Target, the flavin reductase family NADH-FMN oxidoreductase RutF from Micromonospora: MDEDDLSVPHRPDTGWLCADCARPWPCPIFRGRLRILYHRESDKLVTFMEHFRERAAEELTDLSPAEIEARFLGWISDPPPRRRLRSI

Starting binder, a 118-residue nanobody: QVQLQESGGGLVQAGGSLRLSCAGSGRTEDISKVAWFRQAPGKEREFVSSIELSKGTPVYRDSVKGRFTIARDNAANAVYLQMNSLKPEDTAVYYCAAIDRRTPEIYWGQGTQVTVSS

Predicted structure:
Amino acid sequence: MDEDDLSVPHRPDTGWLCADCARPWPCPIFRGRLRILYHRESDKLVTFMEHFRERAAEELTDLSPAEIEARFLGWISDPPPRRRLRSI
Amino acid sequence: QVQLQESGGGLVQAGGSLRLSCAGSGRTEDISKVAWFRQAPGKEREFVSSIELSKGTPVYRDSVKGRFTIARDNAANAVYLQMNSLKPEDTAVYYCAAIDRRTPEIYWGQGTQVTVSS
Repeated sequence: MDEDDLSVPHRPDTGWLCADCARPWPCPIFRGRLRILYHRESDKLVTFMEHFRERAAEELTDLSPAEIEARFLGWISDPPPRRRLRSI
Repeated sequence: QVQLQESGGGLVQAGGSLRLSCAGSGRTEDISKVAWFRQAPGKEREFVSSIELSKGTPVYRDSVKGRFTIARDNAANAVYLQMNSLKPEDTAVYYCAAIDRRTPEIYWGQGTQVTVSS
């Protein structure tokens, strides 16, 4: 069941957790909103997220650079699970 | 901090036109992108069109390309969506959304109903 209620902001708290669902930000709901906003513009979505990756890297010093990159950027090229049409 | 107000929806016959407007108030100077998306009853939310405000570059969903035009109206601090050659399948609630380049905030309005009768 999709629970993406637009009245719920899903923004990060000071520890970079989603203030509404407690998952690491950007949470799955916020990621979905960004994919709609940046439809066919993943290069610009990377640029937008890079700003937050840089800030988070300064604040989440217990995470490795690879962990920070995967969390803030890695999901952009990794769309939500979907069935692919298969060439038969 | 940013409030968006959609206007221009209504009932129109197939083949007709409507212009939607997304007017911004508050701290709008850092808004980098405005997009329209829509949702019809029983359907998933879908992208319609977007514009990057720095260069005015538009993007369109394939099914509306050539029929819809998104543009910035700097004088009105607004973005509009001109919808021509409307079809019954365009019937939906249309929402505008805006994103600030420096905060993880997404703003949107309450939506405006577009109904296209056959």

Numbering is sequential along each chain. The target site combines a hydrophobic helical surface (F30, I36, L37, F48, F52) with loop residues including P9, R11, P12, W25, Y38 and E41. The binder's CDR3 covers much of it through I99, P104 and I106, while its K33 pairs with target E41 and framework aromatics meet target L6, I36 and H39. All structures and outcomes here are computed, not measured.

## Round 1: A35S, A97P, R102K

With A35S, A97P and R102K, the binder likely ranks far below the starting design, which remains the incumbent. Both framework alanines graze target L37, and R102 lightly touches target H51, F52 and R55. The variant cannot be placed reliably. Proline may disturb the framework strand, but its effect is not isolated.

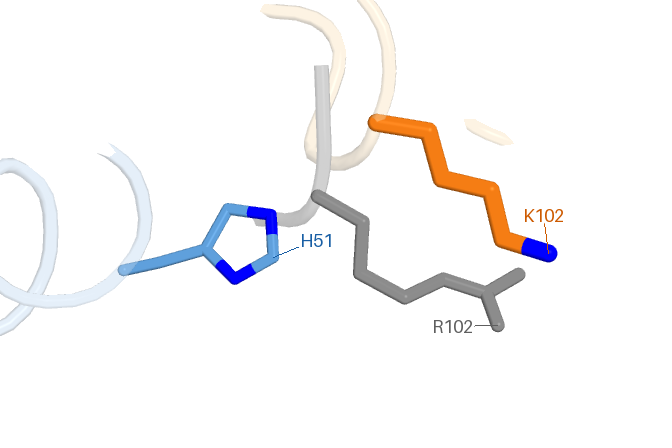
R102K near target H51, with the old side chain gray, the new one orange and the target blue. Only one of the repeated predictions is pictured each time, with dashes for its possible hydrogen bonds; the text goes by what most predictions agree on, which may be fewer bonds.

## Round 2: S50T, D100N, R101A

With S50T, D100N and R101A installed, the binder is predicted to be inferior to the incumbent. Position 50 still skims target L37 and E41, and positions 100 and 101 still skim target F48. Only a faint contact between R101 and target H51 disappears, which hardly explains the decline.

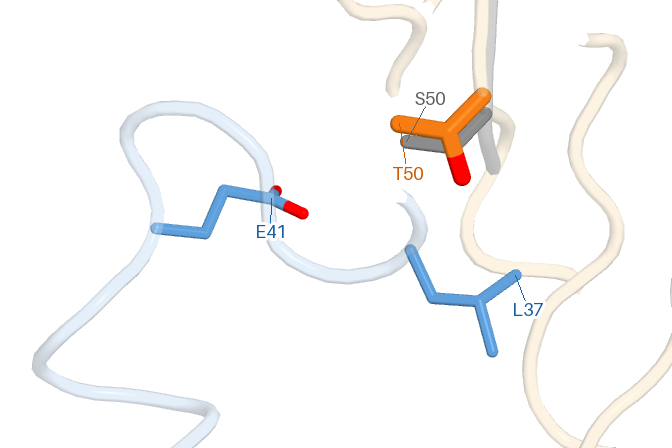
S50T beside target L37 and E41.

## Round 3: T57S, R101D, E105I

Relative to the incumbent, T57S, R101D and E105I strengthen the predicted association, and all are carried forward. Position 105 trades a salt bridge with target R11 for nonpolar contact with P9. D101 rests against target F48, which arginine only brushed, and S57 comes within reach of target E41 and K44. Closer packing may outweigh both the lost bridge and a new like-charge approach of binder E52 to target E41, though no substitution earns sole credit.

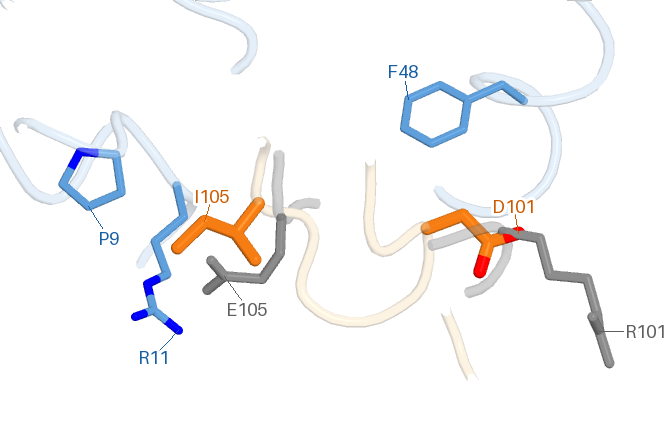
E105I and R101D with target P9, R11 and F48.

## Round 4: K33G, A35D, S50M

With K33G, A35D and S50M, the binder likely ranks far below the incumbent. No dependable binding mode emerges. Glycine removes the side chain that lies along target L37 and Y38 and pairs with E41, while D35 would bring charge, and M50 bulk, close to that leucine.

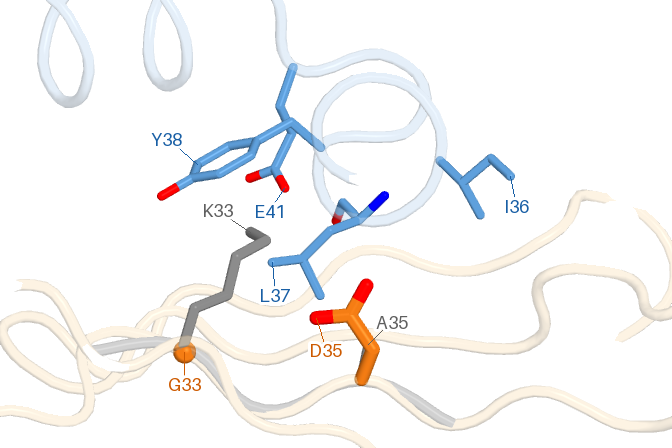
K33G and A35D laid onto the earlier pose, with target I36, L37, Y38 and E41.

## Round 5: A35W, P104F, I106Y

With A35W, P104F and I106Y installed, expect a far inferior binder. In the incumbent, P104 nestles among target P12, W25, F30, F48 and F52, and I106 meets target F30, R33 and L37. The new aromatics may overfill this region, though the variant's placement is too uncertain to tell.

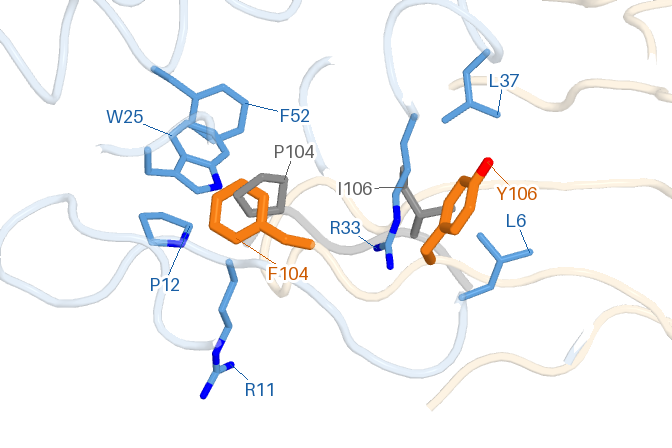
P104F and I106Y with target P12, W25, R33, L37 and F52.

## Round 6: S32V

S32V strengthens the modelled association and joins the incumbent. This CDR1 serine only grazes target Y38, whereas valine sits against target F48. Binder I105 also gains contact with target R11. The benefit belongs to this one substitution, plausibly because a compact nonpolar side chain covers the aromatic ring.

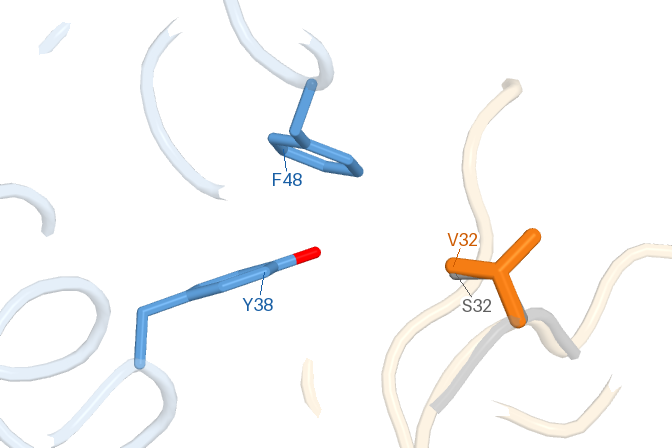
S32V with target Y38 and F48.

## Round 7: P104M

With P104M, the binder likely ranks far below the incumbent. Methionine keeps target P12, W25 and F52 but loses F30 and F48, and binder T103 leaves target R11. Proline's ring probably both fits the aromatic pocket and holds CDR3 in shape, so hydrophobicity alone is no replacement.

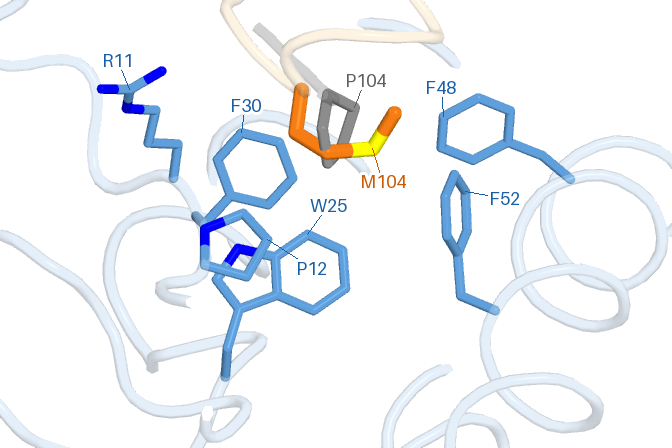
P104M among target R11, P12, W25, F30, F48 and F52.

## Round 8: V32I, S50F, I106M

V32I, S50F and I106M are predicted to make a far inferior binder. I32 loses target F48, M106 loses target R33, and F50 merely brushes target Y38. The binder shifts, taking its D101 and P104 off target F48 and its V59 off target E41. The altered shapes may prevent it from seating as before.

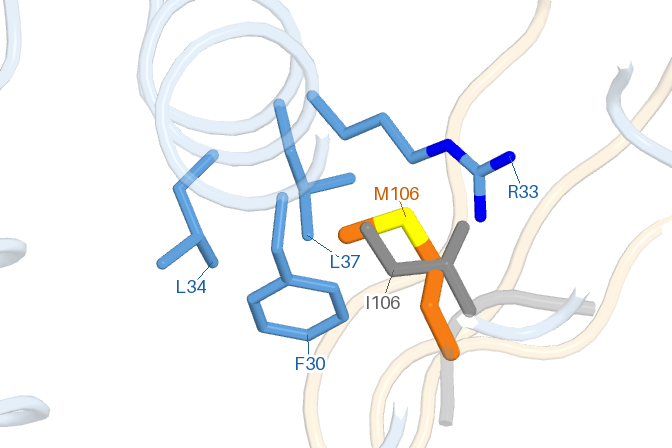
I106M with target F30, R33, L34 and L37.

## Round 9: S50F, S57F, V59R

Relative to the incumbent, S50F, S57F and V59R greatly weaken the predicted association. In CDR2, F50 presses against target E41 and R59 forms a salt bridge with it, while F57 finds no lasting partner. Binder D62 loses its bridge to target R40, and T103 its contact with target R11. A new charge pair does not guarantee a net gain.

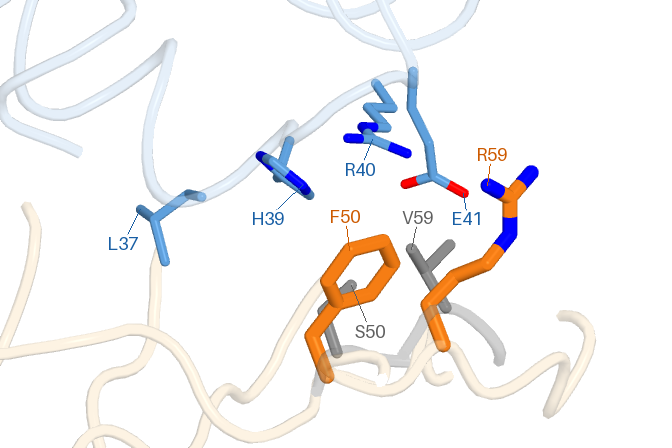
V59R and S50F with target L37, H39, R40 and E41.

## Round 10: S50K, A97S, I105V

With S50K, A97S and I105V, the binder likely falls far below the incumbent. Its orientation is unresolved. Lysine and serine would add charge and polarity near target L37, and valine shortens the side chain lying on target P9 and R11. Any of these could contribute.

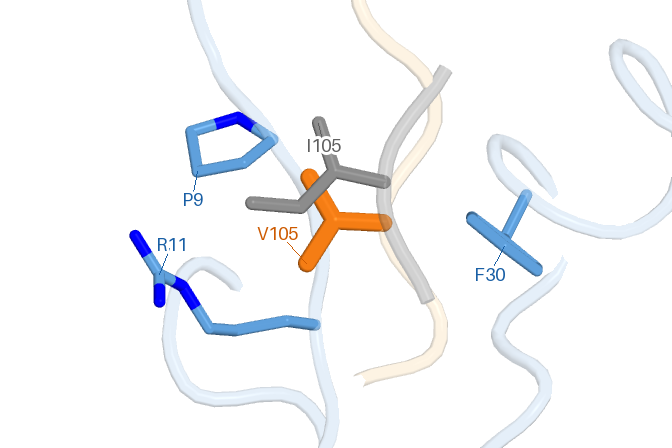
I105V with target P9, R11 and F30.

## Round 11: S50M, A97I, I105L

With S50M, A97I and I105L installed, the binder is expected to be far inferior. I97 makes fuller contact with target L37, while M50 stays marginal. L105 keeps target R11 but loses P9, and binder T103 comes off R11. Disturbing this end of CDR3 may cost more than the framework contact returns.

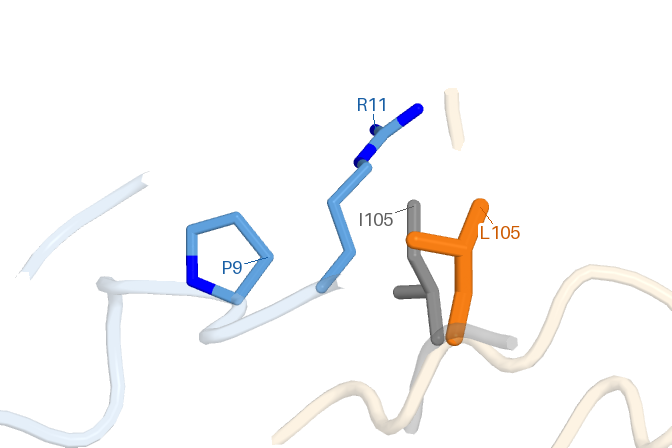
I105L with target P9 and R11.

## Round 12: D30S, K33R, D101F

D30S, K33R and D101F leave the predicted association about the same, and the incumbent stays. Binder R33 reproduces lysine's contacts with target L37, Y38 and E41, F101 lies on target F48 as aspartate does, and position 30 remains outside the interface. Binder E52 no longer crowds target E41, with no evident net benefit.

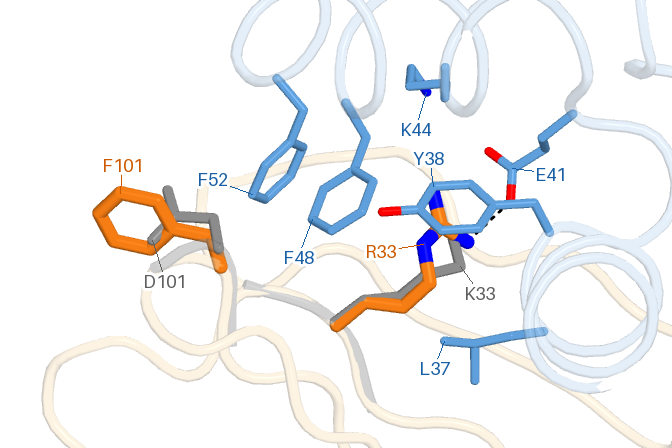
K33R and D101F with target L37, Y38, E41 and F48.

## Round 13: V32S, D101Y, P104L

With V32S, D101Y and P104L, the binder likely ranks far below the incumbent. Y101 retains target F48, but S32 gives it up and L104 misses target F30. Binder T103 and I105 lose target R11 and P9, respectively. Rounds 6 and 7 make positions 32 and 104 the likelier causes.

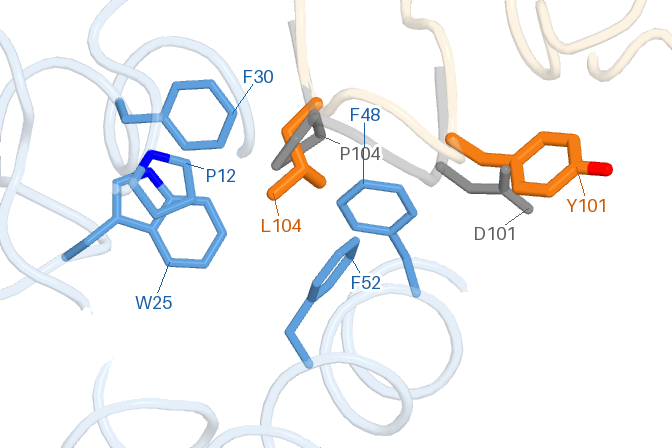
P104L and D101Y among target P12, W25, F30, F48 and F52.

## Round 14: A35G, T103S, P104I

A35G, T103S and P104I together yield a far inferior binder in prediction. No convincing complex forms. Serine trims the side chain touching target R11, isoleucine replaces the proline in the aromatic pocket, and glycine may loosen the framework near target L37.

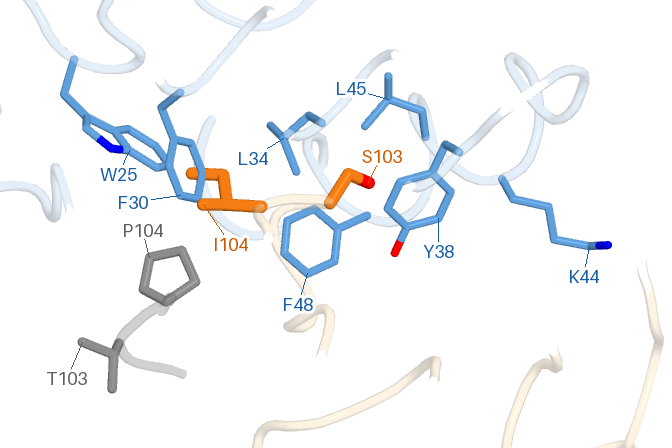
P104I and T103S laid onto the earlier pose, with target W25, F30, L34 and F48.

## Round 15: D30S, K33R, P58T

Relative to the incumbent, D30S, K33R and P58T strengthen the computed association, and all are kept. Binder R33 preserves the contacts with target L37, Y38 and E41, while positions 30 and 58 have no stable partner. The like-charge approach of binder E52 to target E41 disappears, but it also does in round 12. The difference thus lies in adding P58T, retaining D101, or both, and the contacts do not explain it.

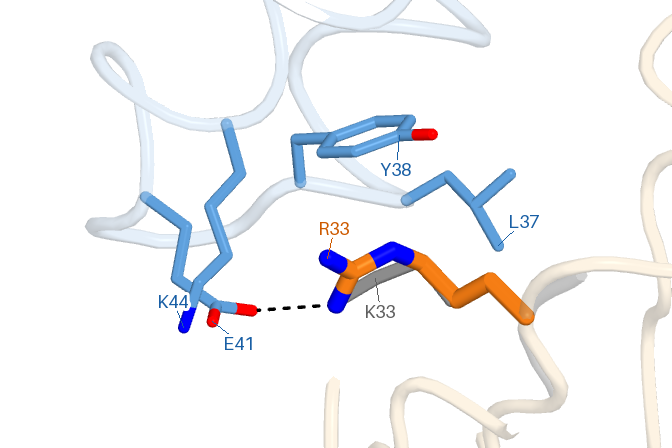
K33R with target L37, Y38, E41 and K44.

## Round 16: V32K, R102W, I106D

With V32K, R102W and I106D, the binder likely ranks far below the new incumbent. It has no well-defined placement. Charges replace nonpolar side chains facing target F48, F30 and L37, where shedding water is probably costly. Tryptophan also adds a bulky ring near target F52 and R55.

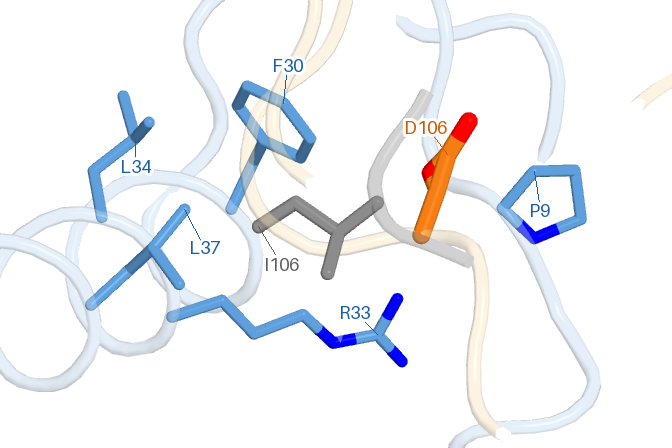
I106D laid onto the earlier pose, with target P9, F30, R33, L34 and L37.

## Round 17: R33W, D101L, P104F

With R33W, D101L and P104F installed, the prediction is a far inferior binder. The variant cannot be positioned with confidence. Tryptophan cannot form the salt bridge with target E41, and phenylalanine may crowd the proline's pocket. D101 only skirts target F48, H51 and F52, so its replacement may matter less.

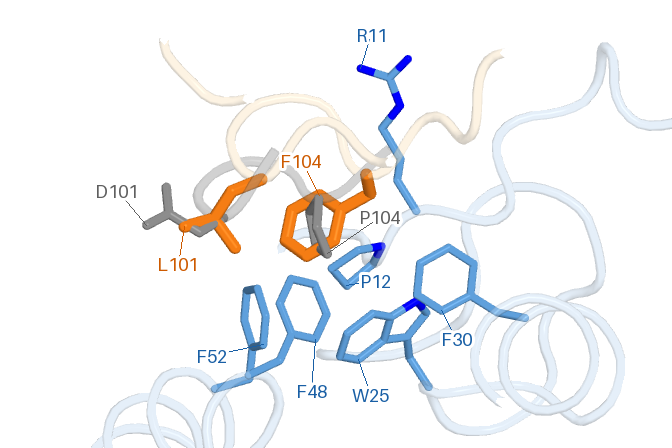
P104F and D101L with target P12, W25, F30, F48 and F52.

## Round 18: R33V

R33V greatly weakens the modelled association relative to the incumbent. Valine still meets target Y38 but loses L37 and the bridge to E41, and binder S50 loses its hydrogen bond to that glutamate. Position 33 appears to need reach and positive charge, although this substitution removes both at once.

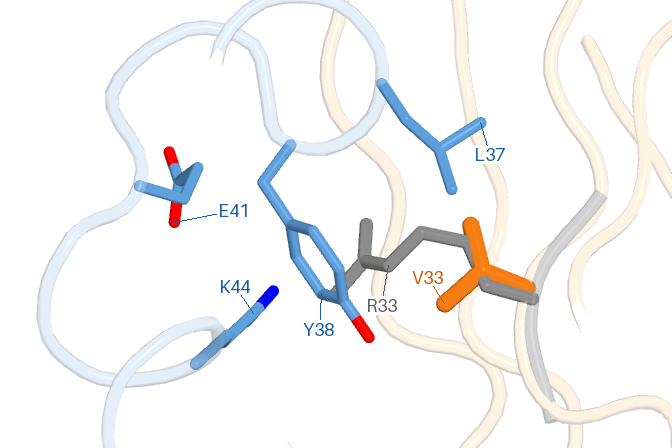
R33V with target L37, Y38, E41 and K44.

## The resulting design

The best design comes from round 15 and carries D30S, S32V, K33R, T57S, P58T, R101D and E105I. It is predicted to bind far better than the start, with a confidently modelled interface.

Final sequence: QVQLQESGGGLVQAGGSLRLSCAGSGRTESIVRVAWFRQAPGKEREFVSSIELSKGSTVYRDSVKGRFTIARDNAANAVYLQMNSLKPEDTAVYYCAAIDDRTPIIYWGQGTQVTVSS

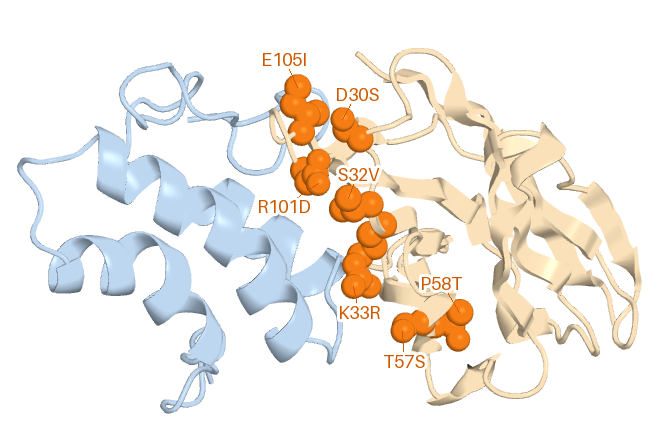
The final complex, with the target pale blue, the binder pale orange and substituted side chains as orange spheres.

## What the target wants

The predictions favor compact nonpolar side chains over the target's hydrophobic surface. Binder P104 occupies the pocket of target P12, W25, F30, F48 and F52, V32 covers F48, and I99 and I106 meet L37. Binder T103 and I105 hold the target's P9 and R11 loop, although the benefit of I105 is never isolated.

At the polar edge, they favor arginine or lysine at binder position 33, lying along target L37 and Y38 and pairing with E41. Binder S50 hydrogen-bonds to that glutamate, while E52 and S57 engage target K44.

They argue against replacing binder P104 or making position 33 short and neutral. Every variant that changes binder A35, S50, A97 or I106 also fares worse, always alongside other substitutions, so the cautious choice is to keep these residues and avoid adding bulk or buried charge against target L37 and F30.